# Reading an antibody interface on a Klebsiella TolA domain

Let's begin with the surface our antibody covers: an exposed strand running into a glycine-rich turn, the helix just beyond it, and a neighbouring patch where a second helix meets the sheet. It belongs to a Klebsiella cell envelope integrity protein containing a TolA C-terminal domain.

Here is the target: PLLPKPQMQMFEPEAYAGKMCTVRISIQRDGTLNSAIAEGGDPKLCKAAISAVTHAKIPPAPDENTWQIFKNAPLDFRP

And here is the starting antibody Fv: VH: QVQLKQSDAELVKPGASVKISCKASGYEFDLYALHWVKQKPEQGLDWIGYIALDNNLIKYNEKFKDKVTLTADKSSSTASMHLNSLTSEDSAVYFCKRPGPREDYWGQGTTLTVSS VL: DILMTQSHKFMSTSVGDRVSITCKASQDIFKRLAWYQQKPGRSPKVLIYSATNRATGVPDRFTGSGSGTDFTLTISNVQSEDLTDYFCQQYLSEPLTFGVGTKLELK

Folding the sequences together gives this model.
Amino acid sequence: PLLPKPQMQMFEPEAYAGKMCTVRISIQRDGTLNSAIAEGGDPKLCKAAISAVTHAKIPPAPDENTWQIFKNAPLDFRP
Amino acid sequence: QVQLKQSDAELVKPGASVKISCKASGYEFDLYALHWVKQKPEQGLDWIGYIALDNNLIKYNEKFKDKVTLTADKSSSTASMHLNSLTSEDSAVYFCKRPGPREDYWGQGTTLTVSS
Amino acid sequence: DILMTQSHKFMSTSVGDRVSITCKASQDIFKRLAWYQQKPGRSPKVLIYSATNRATGVPDRFTGSGSGTDFTLTISNVQSEDLTDYFCQQYLSEPLTFGVGTKLELK
Repeated sequence: PLLPKPQMQMFEPEAYAGKMCTVRISIQRDGTLNSAIAEGGDPKLCKAAISAVTHAKIPPAPDENTWQIFKNAPLDFRP
Repeated sequence: QVQLKQSDAELVKPGASVKISCKASGYEFDLYALHWVKQKPEQGLDWIGYIALDNNLIKYNEKFKDKVTLTADKSSSTASMHLNSLTSEDSAVYFCKRPGPREDYWGQGTTLTVSS
Repeated sequence: DILMTQSHKFMSTSVGDRVSITCKASQDIFKRLAWYQQKPGRSPKVLIYSATNRATGVPDRFTGSGSGTDFTLTISNVQSEDLTDYFCQQYLSEPLTFGVGTKLELK
């Protein structure tokens, strides 16, 4: 399905091999980002991950149930 | 090395208020969310909420919204949890924590005993 | 709120055995599941994140499995230091919620 994914599939920066960051995002139904908060990981990767999410175009959720599940969700960034 | 050092155990009377502190060291304090967790014997763990200074964001579990106020001070790298109108149901060990994917960091816990 | 159910509060085992501790979420949590170990008087320690990944320094006798709503922590070759408390926690959505725990005891 065309659902928003809570995983870090769209971010694999090779400069951070072996490192991880978890960023919790909050989004609106239309994909507008409300916030992106580091919940742990490498500080440089976390700053890069927050920047990447802030500039990303997040698609609208395909339905209400999907949005309710993922409107506040953790994303794992793992190069 | 990441450390979270919490304030000492408290013994307080019902109706009072208390402040539990958590001093962070060894990491960039305002970059990450800092969470608080309550643990009662035999009742497990309850997530209280978090504070994220970089975003000026504080989130509460609805269950604790009227009981708890979270604050933090960047200059001292110290987060604090204020509990009001204490009852025996507030007796518990309280932890601050910084979650992570591969390892998280917990304070040592602060035991709060509310006794008449 | 997502309810995390650990159906057994206590489990008995012997050193050298294999034991499985279960955790059920009230809805799909998309493998946003952590397992914690807690020794008496100590802070919890993460063993497993993302349902299946061992945290830093965790021995390989600890294995996480499951997806959707049903999750299992398996301890193979149980050691005496493993006879303690285990909690699951979902971190998909707020409020973050924990199972009530399973105490692993010597048989």

Every structure is a prediction, and every verdict on binding is computed from its modelled interface, not measured. Numbering is sequential along each chain, with no antibody scheme applied. I call the antibody's residues heavy or light.

At the outset, the heavy chain lies along target A36 to G41 and reaches K47, while the light chain meets target R24, I69, F70 and P74. Each design is built on, and compared with, the best design so far.

## Light L92F

We start with light L92F, in CDR-L3, and the predicted effect is positive. Leucine rests on target F70. Phenylalanine keeps that contact and the backbone hydrogen bond to R24, and also reaches I69 and P74, so the ring probably covers this nonpolar patch more fully. Two salt bridges appear as well: light R32 to target D76, and light E94 to target R24. We carry F92 forward.

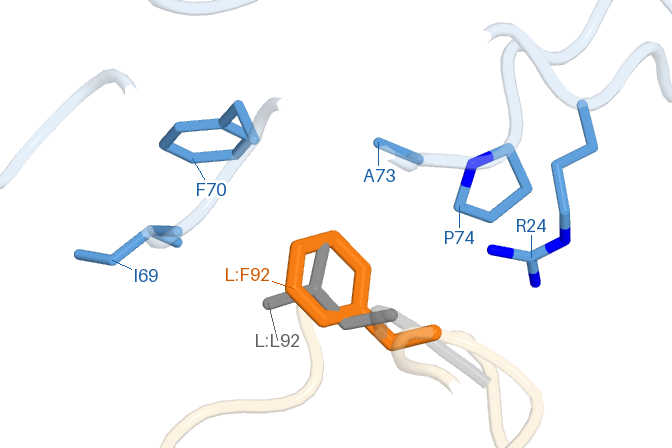
Light L92F beside target R24, I69, F70 and P74, with the old side chain gray, the new one orange and target residues blue. The close-ups each come from a single predicted structure, whose polar contacts are dashed; some don't hold up in repeat predictions, and the text doesn't count them.

## Light Y91D

Next door, light Y91D is predicted to be about neutral. Either residue hydrogen-bonds to target R24 through its backbone, which may explain the tolerance. The aspartate forms no salt bridge here, and light R32 and F92 each lose a contact with target P74. We keep the tyrosine.

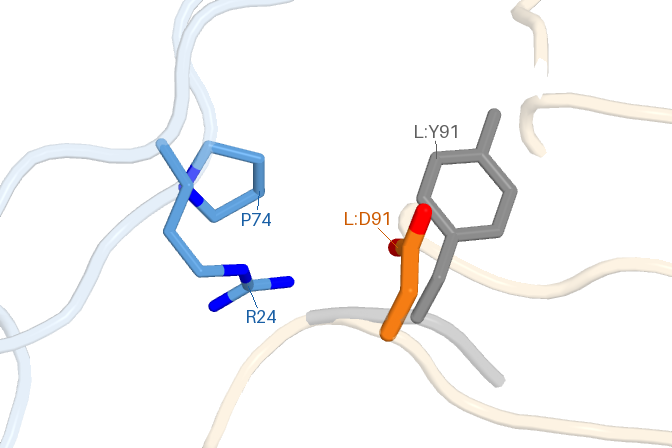
Light Y91D with target R24 and P74.

## Light R32V

With light R32V, in CDR-L1, the predicted effect is strongly negative. Arginine lies against target P74, hydrogen-bonds to its backbone and pairs with D76. The variant cannot be placed reliably, perhaps because valine has neither the reach nor the polar tip for such work. Arginine stays.

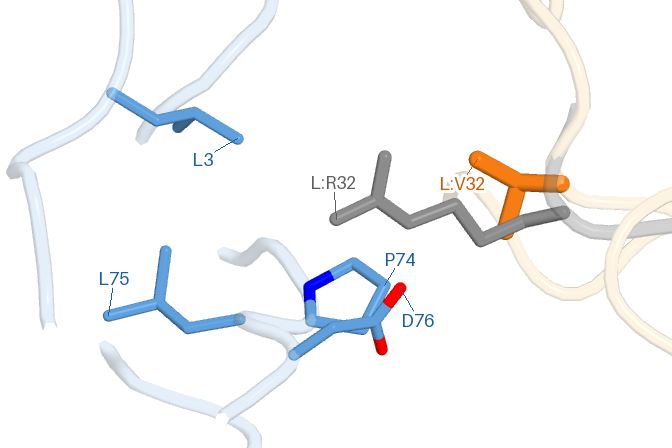
Light R32V, laid onto the earlier pose, near target P74 and D76.

## Heavy N55E

Heavy N55E, in CDR-H2, has a large negative predicted effect. Asparagine sits against target I37, whereas the glutamate variant finds no convincing position. That one contact doesn't explain so large a loss. The best design so far is unchanged.

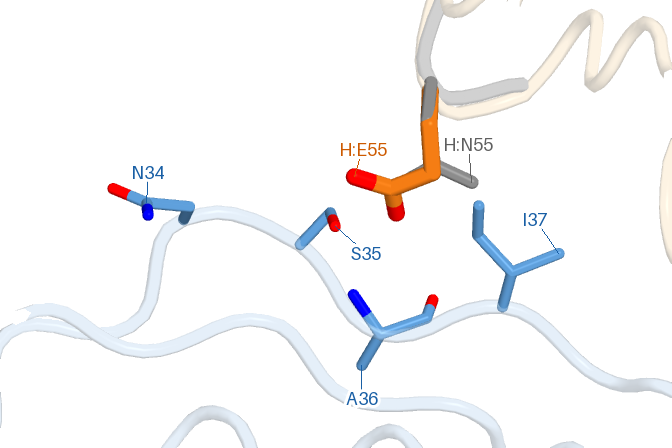
Heavy N55E beside target S35, A36 and I37.

## Light E94Q

Now take light E94Q, in CDR-L3: the predicted effect is sharply negative. Glutamine still touches target R24 and adds a hydrogen bond to N72, while heavy R102 gains contact with target M20. But the salt bridge to R24 is gone. Since the two side chains are nearly the same shape, the charge is probably what matters. We keep glutamate.

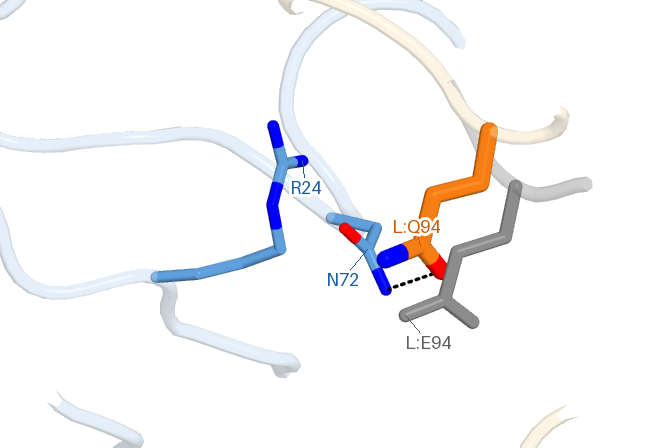
Light E94Q with target R24 and N72.

## Heavy L31Q

For heavy L31Q, in CDR-H1, the prediction is strongly negative. Leucine leans on target P43 and K47, at the start of a helix, and glutamine leaves us without a trustworthy pose. An amide may be a poor match for the proline ring and the lysine's hydrocarbon stem. Leucine remains.

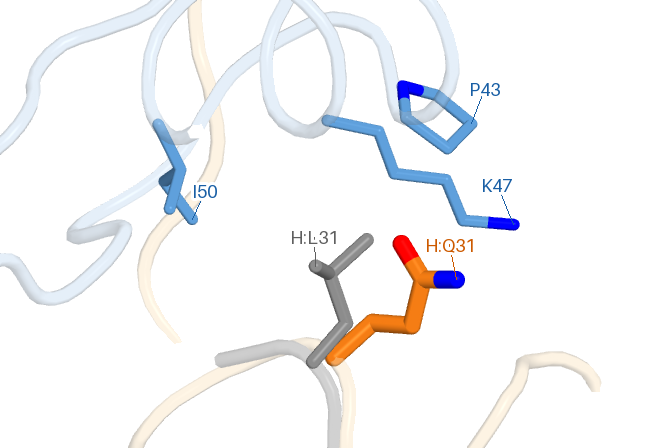
Heavy L31Q, laid onto the earlier pose, near target P43, K47 and I50.

## Heavy N55E + light R32K + light N53S + light Y91D

Together, heavy N55E + light R32K + light N53S + light Y91D have a positive predicted effect. The antibody shifts. Light D91 now forms a salt bridge with target R24. Light K32 gives up arginine's contacts with target P74 and D76, touching I69 and hydrogen-bonding to the backbones of I69 and N72. Light 53 makes no consistent contact either way.

Heavy E55 lies against target A36 as well as I37. Heavy L31, Y32 and P101 gain target A38, E39 and T22 respectively, while heavy A33 loses its backbone bond to A38, and heavy L57 and P101 come away from I37 and M20.

Notice that N55E alone is strongly negative and Y91D alone is neutral. Their value apparently depends on context, and no single replacement can take the credit. All four go forward.

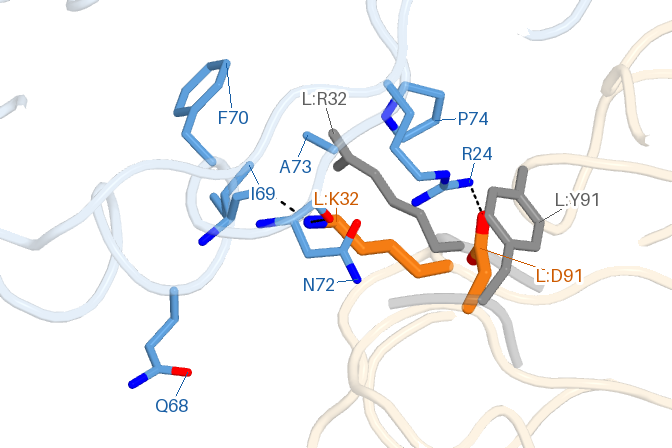
Light R32K + Y91D, with the old binder laid onto the new pose, near target R24, I69 and N72.

## Heavy Y32E + heavy Y50G + heavy G100S + light F92D

The predicted effect of heavy Y32E + heavy Y50G + heavy G100S + light F92D is strongly negative. No dependable pose emerges. Three rings disappear: heavy Y32 from target A38 to G41, heavy Y50 from I37, and light F92 from its new place against Q68 and K71. Heavy G100 only grazes target E39. Lost packing is a plausible cause, though we can't apportion it. We keep none of these.

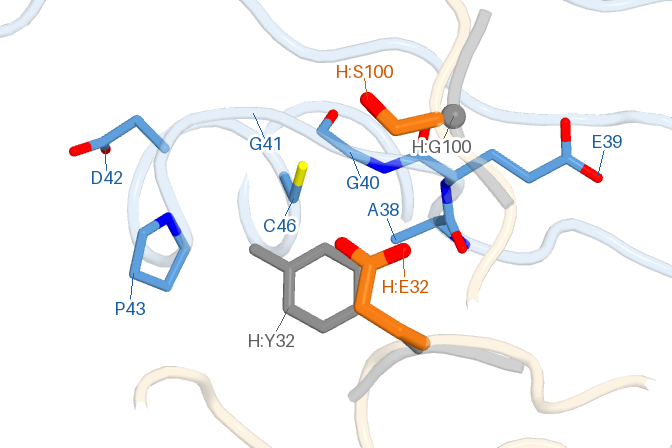
Heavy Y32E + G100S, laid onto the earlier pose, near target A38 to P43.

## Heavy E28D + heavy L31Y + heavy Y32K + heavy L57F

Heavy E28D + L31Y + Y32K + L57F comes out strongly negative in the prediction. Beforehand, E28 pairs with target K47, L31 touches A38 and P43, Y32 covers the glycine turn, and L57 just brushes S35 and I37. Afterwards, the antibody's position is uncertain. Changing three CDR-H1 contacts at once may be too disruptive, and the set is dropped.

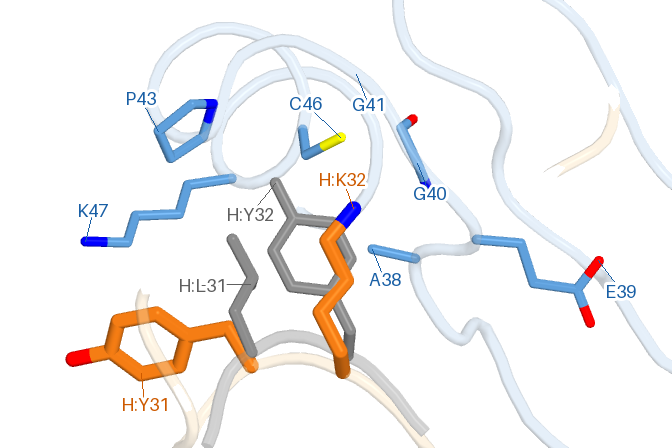
Heavy Y32K + L31Y, laid onto the earlier pose, near target A38, G41, P43 and K47.

## Heavy Y32V + heavy L57R + light K32L + light F92L

For heavy Y32V + heavy L57R + light K32L + light F92L, we get a large negative predicted effect. There is no reliable pose to inspect. Valine and leucine side chains cannot supply the hydrogen bonds that heavy Y32 and light K32 make to the target backbone. Light 92 also loses its ring, and marginal heavy 57 gains a charge. Any of these could contribute, and none is kept.

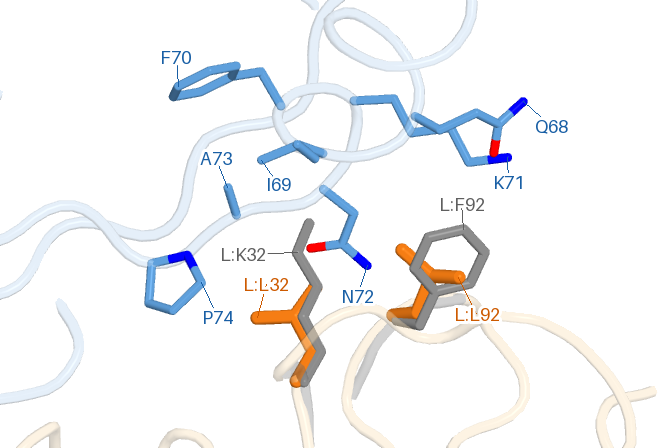
Light K32L + F92L, laid onto the earlier pose, near target Q68, I69, K71 and N72.

## Light P95R

Light P95R, in CDR-L3, brings a positive predicted effect. Neither proline nor arginine makes lasting contact with the target, so the contacts don't explain the gain. Removing proline might let the loop settle differently, but that is conjecture. This becomes the best design so far.

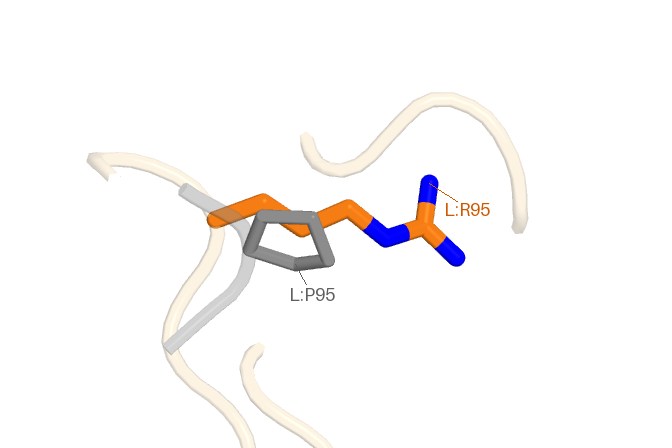
Light P95R, with no target residue close enough to be drawn.

## Heavy Y32L

With heavy Y32L, the predicted effect is strongly negative. Tyrosine spans target A38, E39 and G40 and hydrogen-bonds to the backbone of G41. Leucine keeps A38 and G40 and reaches C46, but loses E39 and the hydrogen bond. The pose moves, and heavy L31 leaves target A38. The turn seems to favor a flat ring with a polar tip, so tyrosine stays.

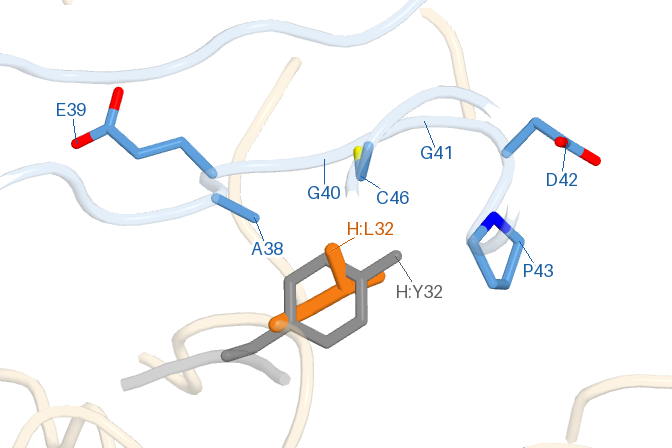
Heavy Y32L with target A38, E39, G40, G41 and C46.

## Heavy L31Y + heavy E55L + heavy R102P + light S93E

Combine heavy L31Y + heavy E55L + heavy R102P + light S93E, and the predicted effect is markedly negative. Heavy Y31 trades target P43 for C46, K47 and I50, with hydrogen bonds to the helix backbone. However, heavy L55 loses target A36, and heavy P102 cannot keep the salt bridge that R102 now makes with D76. Light 93 remains peripheral, while heavy A52 and light F30 lose target I37 and I69. New contacts evidently need not mean a better interface. We pass on this set.

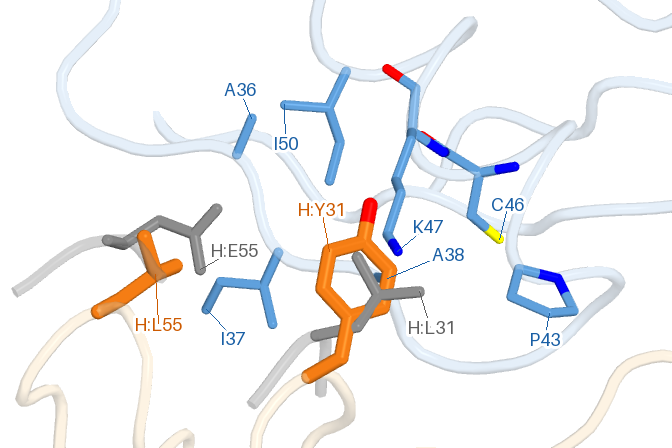
Heavy L31Y + E55L with target A36, I37, P43, C46 and K47.

## Heavy A33F

Heavy A33F, in CDR-H1, yields a strongly negative prediction. Alanine scarcely meets target I37 and A38. Phenylalanine presses on both and on E39, adding a backbone hydrogen bond there. But the antibody shifts: heavy E28 loses its salt bridge to target K47, and heavy L31 and Y32 both lose A38. The ring probably displaces its neighbours, so we keep alanine.

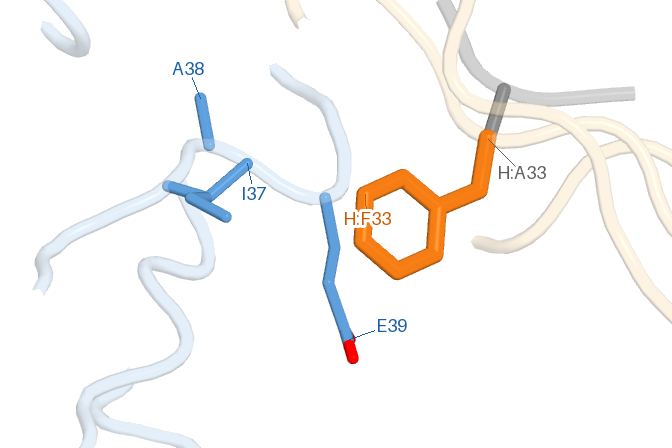
Heavy A33F, with the old binder laid onto the new pose, beside target I37, A38 and E39.

## Heavy R102K

The predicted effect of heavy R102K, in CDR-H3, is essentially neutral. Lysine still rests on target M20 and exchanges the D76 salt bridge for a hydrogen bond to the G18 backbone, while heavy P99 loses target E39. That salt bridge therefore looks replaceable. With nothing gained, arginine stays.

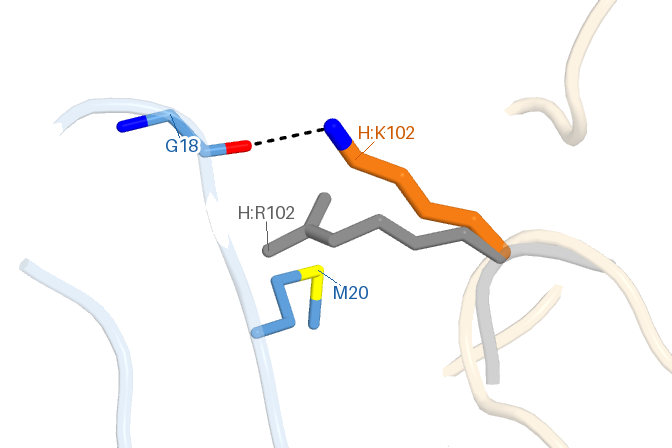
Heavy R102K, with the old binder laid onto the new pose, near target G18 and M20.

## Heavy L31A + heavy Y32W + heavy A52P + light E94Y

Heavy L31A + heavy Y32W + heavy A52P + light E94Y has a strongly negative predicted effect. In a shifted pose, heavy A31 and W32 both lose target A38, and the hydrogen bond to G41 comes from A31's backbone instead of tyrosine. Heavy P52 holds on to target I37. Light 94, by now only skimming target N72, meets R24 as tyrosine. Despite some new contacts along the strand, heavy E28 parts from target K47, and heavy Y50 and E55 from I37. Those losses may outweigh the gains, and we move on without this set.

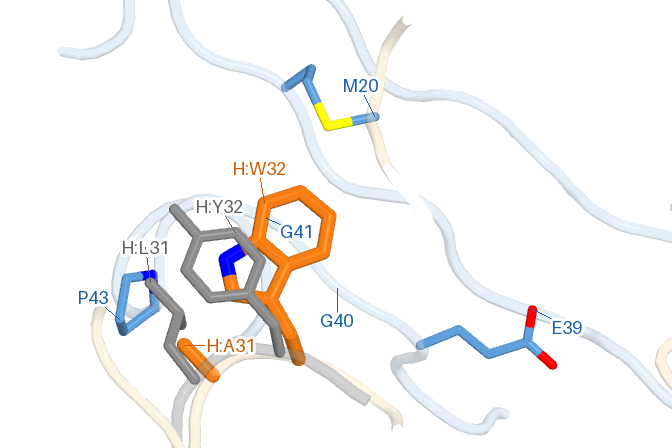
Heavy Y32W + L31A, with the old binder laid onto the new pose, near target E39, G40, G41 and P43.

## Heavy Y32G + heavy Y50K + heavy L57V + light F92Q

From heavy Y32G + heavy Y50K + heavy L57V + light F92Q, the predicted effect is negative. Heavy G32 and K50 hardly reach the strand that the tyrosines cover, although heavy V57 settles on target I37. Light Q92 swaps packing against target Q68 and K71 for hydrogen bonds to Q68, and light D91 loses its backbone bond to R24. The new contacts probably fail to make up for three rings. These replacements are left behind.

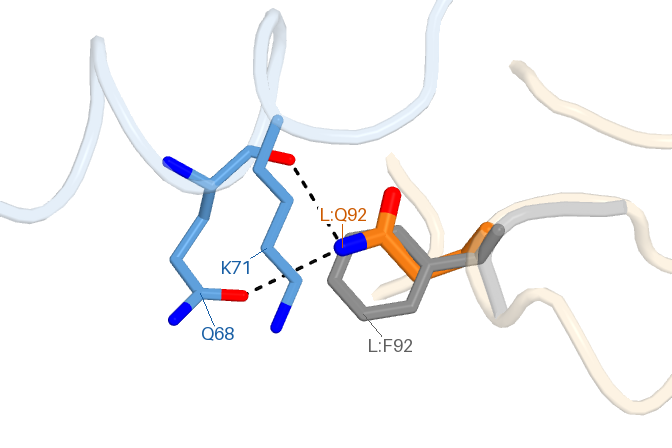
Light F92Q with target Q68 and K71.

## Heavy E28V + heavy A33N + heavy Y50W + heavy P101L

With heavy E28V + A33N + Y50W + P101L, the prediction is strongly negative. We get no credible pose. Valine cannot pair with target K47, and the other replacements add bulk beside target I37, A38 and T22. Lost charge and crowding are both plausible causes. The best design so far stands.

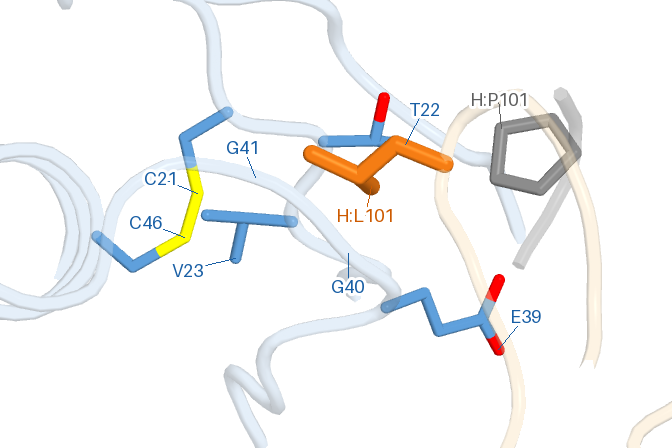
Heavy P101L, laid onto the earlier pose, near target T22, E39 and G40.

## The resulting antibody

Our best design overall carries heavy N55E and light R32K + N53S + Y91D + L92F + P95R. Its modelled interface is confident, and its predicted binding is far better than the starting antibody's.

Here is its sequence: VH: QVQLKQSDAELVKPGASVKISCKASGYEFDLYALHWVKQKPEQGLDWIGYIALDENLIKYNEKFKDKVTLTADKSSSTASMHLNSLTSEDSAVYFCKRPGPREDYWGQGTTLTVSS VL: DILMTQSHKFMSTSVGDRVSITCKASQDIFKKLAWYQQKPGRSPKVLIYSATSRATGVPDRFTGSGSGTDFTLTISNVQSEDLTDYFCQQDFSERLTFGVGTKLELK

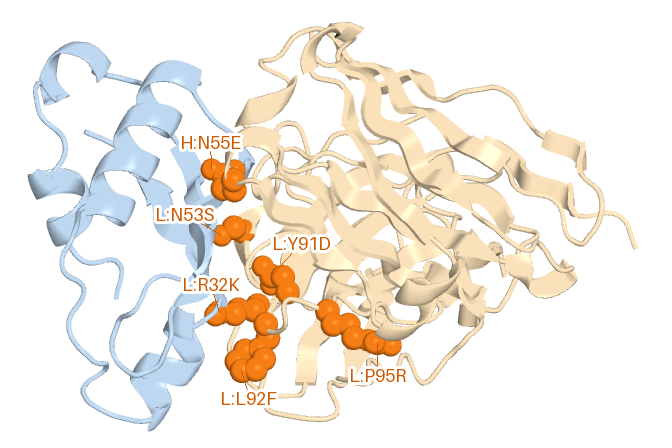
The whole final complex, with the target pale blue, the binder pale orange and side chains that differ from the start as orange spheres.

## What this target wants

So what do the predictions favor? Along target A38 to G41, they favor tyrosine at heavy 32, lying across the turn and bonding to its backbone. Beside it go leucine at heavy 31, against target P43, and a small residue at heavy 33. An acid at heavy 28 pairs with target K47, and heavy Y50, A52 and E55 surround I37, though these are never isolated in the final pose. Over target M20, heavy 102 can be arginine or lysine.

On the light side, the predictions favor an acidic partner for target R24, supplied first by light E94 and later by D91. They favor phenylalanine at light 92, against the second helix, and a long, basic side chain at light 32 that can reach backbone oxygens. Arginine at light 95 helps for reasons the contacts don't reveal.

They argue against stripping out aromatic rings, leaving R24 unpaired, or adding bulk that displaces CDR-H1. And they favor judging each replacement in context, because one that is negative alone can belong to a positive combination.